Designing an antibody Fv against a Pelagicoccus MSMEG_0570 family protein

The binder covers a surface of strands and loops on the target, a MSMEG_0570 family nitrogen starvation response protein from Pelagicoccus. This surface combines an acidic stretch, a basic stretch and several nonpolar side chains. All structures and outcomes here are computed rather than measured, so every effect on binding is a prediction.

Target sequence, possibly one domain of the protein: MVTERFNAFTVELPDESIRSCYSPTSIARQYFKSGEVITVEEFVSKSRSALNEASSQVEEVFGYVCSGAAASIANIECWCSALEPRAKLKIVQI

Starting design: VH: QVQLQESGPGLVKPSQTLSLTCSFSGFSRPASELEFGWIRQPSGKGLEWLAYIDPDGDTYYNPSLKSRLTISKDTSKNQVSLKITSVTAADTAVYFCARRRWNYFKYWGQGTLVTVSS VL: DIQMTQSTSSLSASVGDRVTITCRASQRIDERVAWYQQKPGKAVKLLIYYADSLQSGVPSRFSGSGSGTDYTLTISSLQQEDFATYFCQQLKSKSPTFGQGTKLEIK

Numbering runs sequentially along each chain, without an antibody numbering scheme. In the starting model, the heavy chain faces the acidic stretch: heavy-chain R29 and R101 form salt bridges with target E12, and heavy-chain R99 and K106 with target E16. Heavy-chain W102 hydrogen-bonds to target E12 and lies against target V37, K88, L89 and K90.

The light chain faces the basic stretch. Light-chain E31 and D52 pair with target R86, while light-chain Y49, Y50, D52 and S53 gather around target K88. Each mutant is made from, and compared with, the parent sequence, meaning the best design so far.

1. When heavy-chain R100Y is applied, predicted binding weakens sharply. The arginine, in CDR-H3, has no lasting contact with the target, yet the tyrosine mutant cannot be placed on the target with confidence. Direct contacts do not explain this; the arginine may support the shape of the loop. The parent sequence stays.

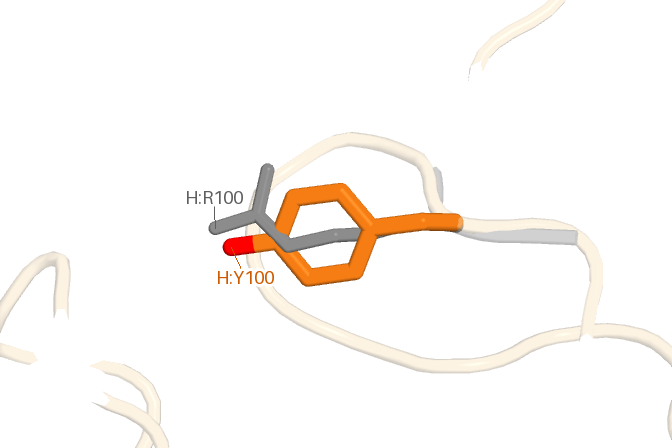
Heavy-chain R100Y is overlaid on the parent pose, old side chain gray and new one orange, with no target residue (otherwise blue) near enough to draw. Only one of the repeated predictions is pictured each time, with dashes for its possible hydrogen bonds; the discussion ignores those that don't recur across predictions.

2. Mutant light-chain Y50E, assessed against the target, shows a large loss in predicted affinity. The CDR-L2 tyrosine rests against target V37 and K88, and with glutamate the model finds no reliable binding arrangement. A negative charge near lysine looks attractive, but it probably cannot replace the broad packing surface of a ring. Tyrosine is retained.

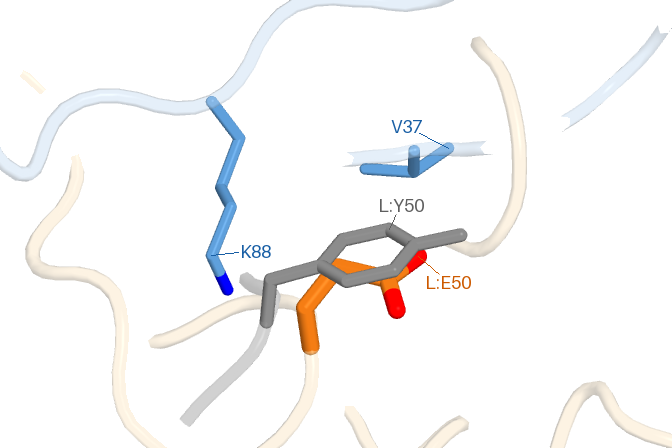
Light-chain Y50E is shown with target V37 and K88.

3. A check of light-chain A51D flags predicted affinity as up. Neither alanine nor aspartate at this CDR-L2 position holds a contact with the target, so the cause is uncertain. Extra negative charge on a loop facing target R86 and K88 may help at a distance. The mutation joins the parent sequence.

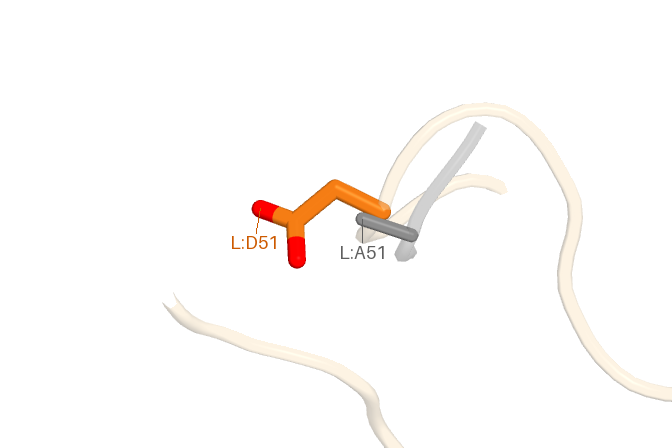
Light-chain A51D is shown with no target residue close enough to draw.

4. With heavy-chain R29Y applied, the hold on the target is expected to weaken greatly. In the parent sequence, this CDR-H1 arginine forms salt bridges with both target E12 and E16. Tyrosine still lies against target E16 and hydrogen-bonds to its backbone, but that apparently does not make up for the lost charge pairing. Arginine stays.

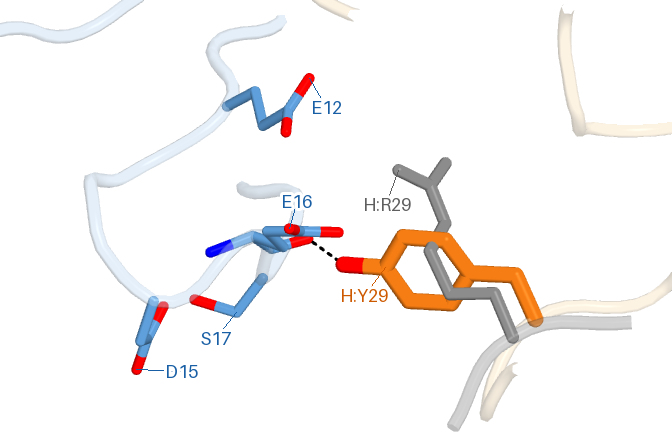
Heavy-chain R29Y is shown with target E12, D15, E16 and S17.

5. Mutant light-chain S53Q, evaluated against the target, gives about the same predicted affinity. The CDR-L2 serine hydrogen-bonds to target K88. The longer glutamine instead lies along that lysine and bonds to the backbone of target R86, which looks like an even trade. The parent sequence keeps serine.

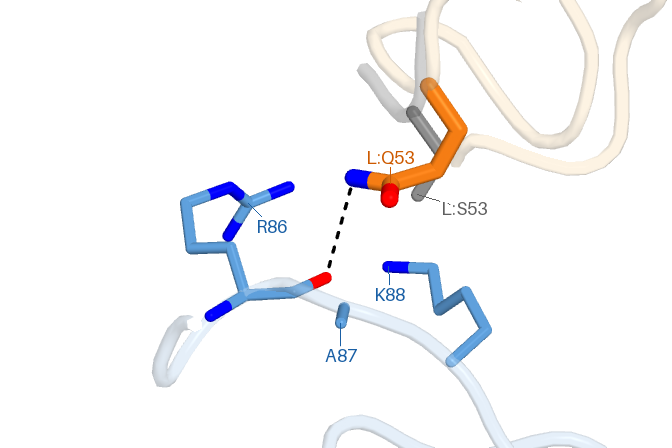
Light-chain S53Q is shown with target R86, A87 and K88.

6. For heavy-chain D56K, predicted affinity reads essentially flat. This CDR-H2 position makes no sustained contact with the target as either aspartate or lysine, which probably explains why even a charge reversal matters so little. The mutation is not carried forward.

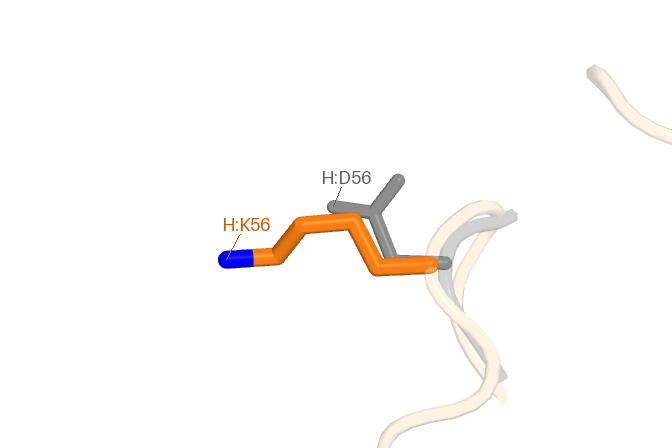
Heavy-chain D56K appears with no target residue within drawing distance.

7. When heavy-chain R101F is applied, predicted binding strengthens greatly. The CDR-H3 arginine forms a salt bridge with target E12, hydrogen-bonds to the backbone of target L13 and P14, and touches target E16. Phenylalanine gives up the polar bonds and settles against target E12, P14 and E16. Nearby, heavy-chain W102 gains packing with target L13 and P14, and heavy-chain R29 gains a hydrogen bond to the backbone of target E16.

Proline and the carbon stems of glutamates offer nonpolar surface, so a ring plausibly fits this acidic spot well and helps its neighbors settle too. The parent sequence now carries light-chain A51D + heavy-chain R101F.

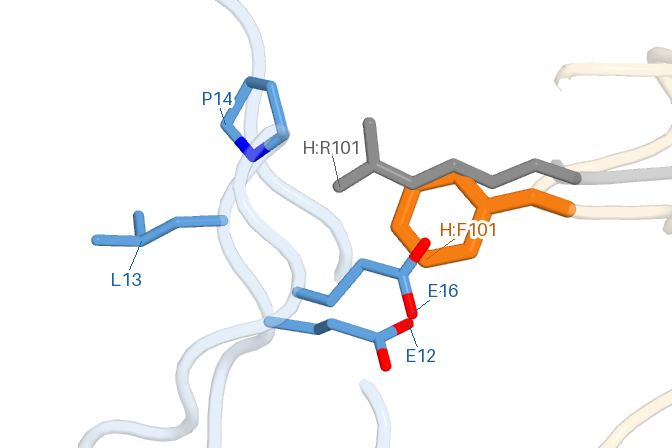
Heavy-chain R101F is shown with target E12, L13, P14 and E16.

8. Mutant light-chain E31R, set against the target, shows little change in computed affinity. The CDR-L1 glutamate forms a salt bridge with target R86, and the mutation puts a positive charge beside that arginine. The contacts alone would suggest a penalty; perhaps water screens these flexible side chains. Glutamate remains.

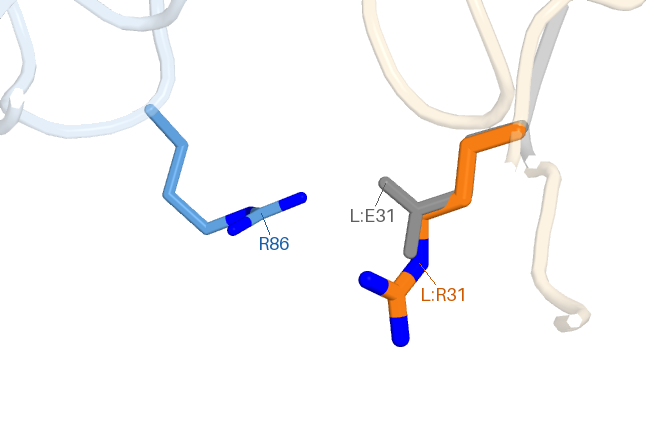
Light-chain E31R is shown with target R86.

9. A check of heavy-chain F101L flags predicted affinity as far down. Where phenylalanine spans target E12, P14 and E16, leucine keeps only the contact with E16. Being hydrophobic seems insufficient here, since the shorter, branched side chain covers less of the surface. Phenylalanine is retained.

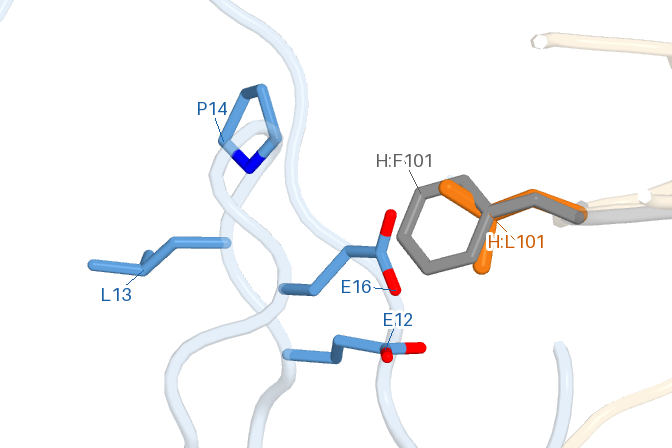
Heavy-chain F101L is shown with target E12, L13, P14 and E16.

10. When heavy-chain T59K is applied, binding is expected to persist about unchanged. Neither side chain at this CDR-H2 position engages the target steadily. As with heavy-chain D56K, positive charge without a partner appears to offer nothing, and the parent sequence stays.

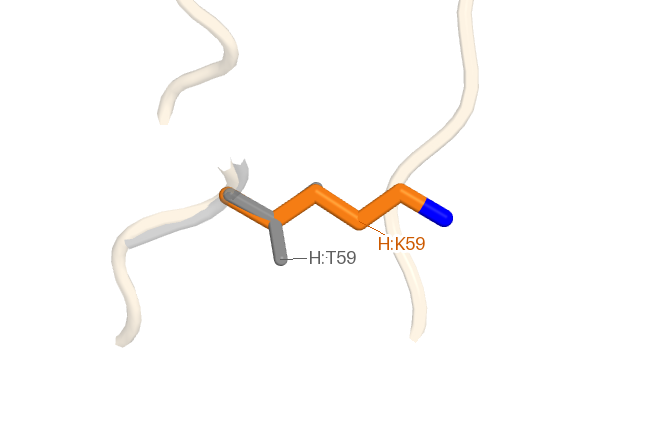
Heavy-chain T59K is shown with no target residue near enough to include.

11. Mutant heavy-chain R29S, assessed against the target, suffers a large loss in predicted affinity. The arginine pairs with target E12, bonds to the backbone of target E16, and leans on target E16 and I18. With serine, the model yields no dependable placement. Together with the tyrosine result, this suggests that the position needs both reach and positive charge. Arginine is kept.

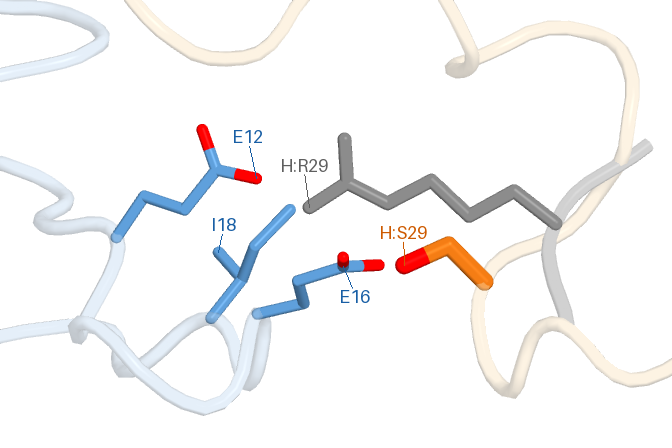
Heavy-chain R29S is shown with target E12, E16 and I18.

12. For heavy-chain K106H, the affinity prediction comes back roughly level. The CDR-H3 lysine forms a salt bridge with target E16 and bonds to the backbone of target P14, whereas histidine only grazes E16. Heavy-chain R29 picks up a salt bridge with that same glutamate, which may compensate. The parent sequence keeps lysine.

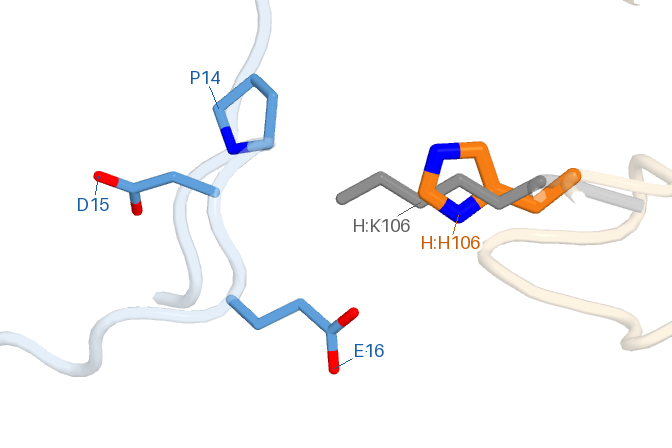
Heavy-chain K106H is shown with target P14, D15 and E16.

13. With heavy-chain R99N applied, modelled binding weakens greatly. This CDR-H3 arginine also forms a salt bridge with target E16, and the short, neutral asparagine maintains no contact. Losing that bridge is the likely cause, suggesting that two partners of one glutamate can differ widely in importance. Arginine stays.

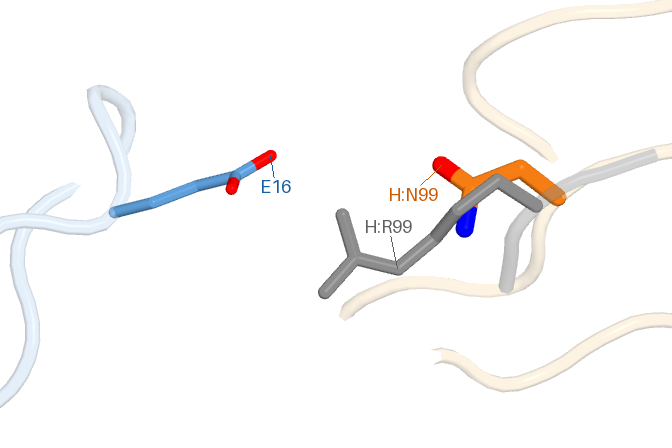
Heavy-chain R99N is shown with target E16.

14. Mutant heavy-chain F101M, evaluated against the target, shows a loss in predicted affinity. Methionine reaches target E12, P14 and E16 just as phenylalanine does, which may be why it costs less than leucine. The contacts do not explain the remaining gap, though a flexible chain may fit less snugly than a rigid, flat ring. Phenylalanine remains.

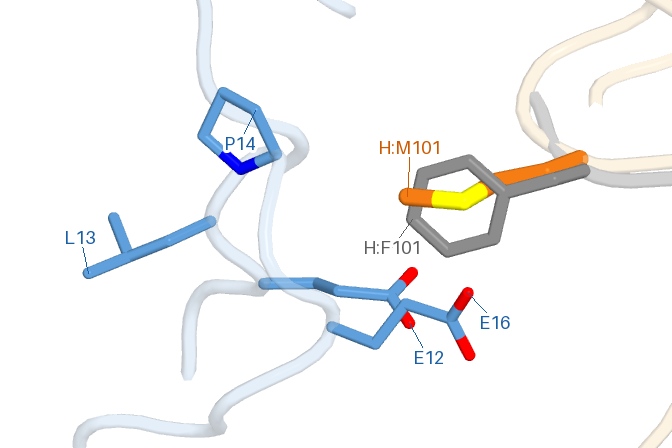
Heavy-chain F101M is shown with target E12, L13, P14 and E16.

15. A check of light-chain Y50T flags predicted affinity as steeply down. The tyrosine's packing against target V37 and K88 gives way to a backbone hydrogen bond with K88, and light-chain E31 loses its salt bridge with target R86. Because light-chain E31R gives up that bridge at little predicted cost, the missing ring is the likelier cause, in agreement with light-chain Y50E. Tyrosine is kept.

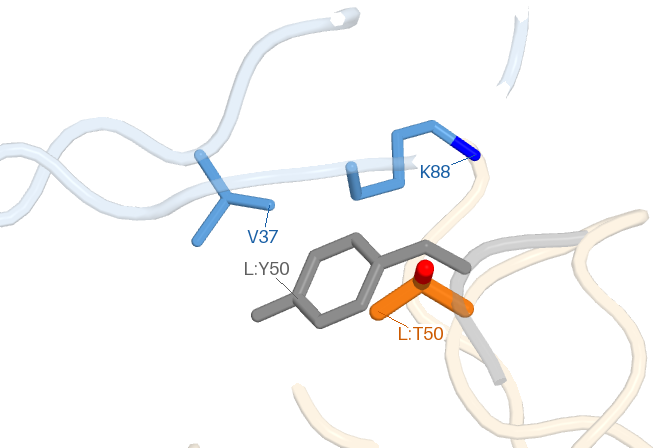
Light-chain Y50T is shown with target V37 and K88.

The best design overall is light-chain A51D + heavy-chain R101F. It is predicted to bind far better than the starting design, and its interface is modelled with confidence.

Final design: VH: QVQLQESGPGLVKPSQTLSLTCSFSGFSRPASELEFGWIRQPSGKGLEWLAYIDPDGDTYYNPSLKSRLTISKDTSKNQVSLKITSVTAADTAVYFCARRFWNYFKYWGQGTLVTVSS VL: DIQMTQSTSSLSASVGDRVTITCRASQRIDERVAWYQQKPGKAVKLLIYYDDSLQSGVPSRFSGSGSGTDYTLTISSLQQEDFATYFCQQLKSKSPTFGQGTKLEIK

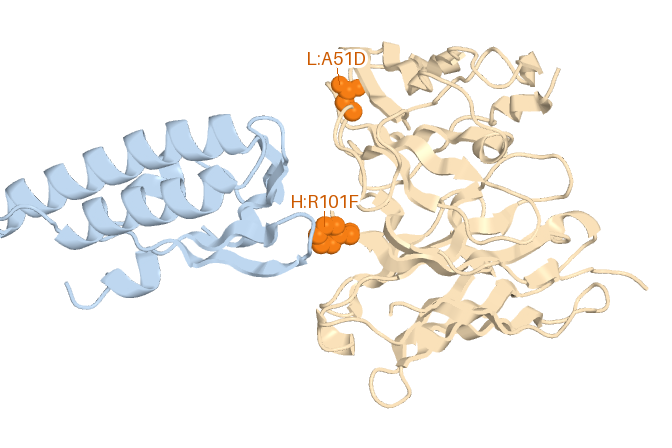
The whole final complex is shown with the target pale blue, the binder pale orange, and the side chains changed by light-chain A51D + heavy-chain R101F as orange spheres.

Over the acidic stretch, the predictions favor long, positive side chains alongside aromatic packing. Heavy-chain R29 and R99 supply the charge, pairing with target E12 and E16 respectively. Heavy-chain position 101 favors phenylalanine, spread across target E12, P14 and E16, over arginine, leucine or methionine. Heavy-chain W102 links this region to target V37 and K88 through K90, although its importance is inferred from contacts alone.

Over the basic stretch, the predictions favor the ring of light-chain Y50 against target V37 and K88, with aspartate preferred to alanine at light-chain position 51. Light-chain Y49 and D52 add packing and salt bridges, respectively, but are untested by mutation. Light-chain positions 31 and 53 and heavy-chain positions 56, 59 and 106 each tolerate the one replacement tried, without a predicted gain.

The changes to avoid, according to the models, are neutral replacements for heavy-chain R29 or R99 and loss of the ring at heavy-chain F101 or light-chain Y50. Heavy-chain R100 also deserves caution: it makes no steady contact with the target, yet replacing it with tyrosine carries a large predicted cost.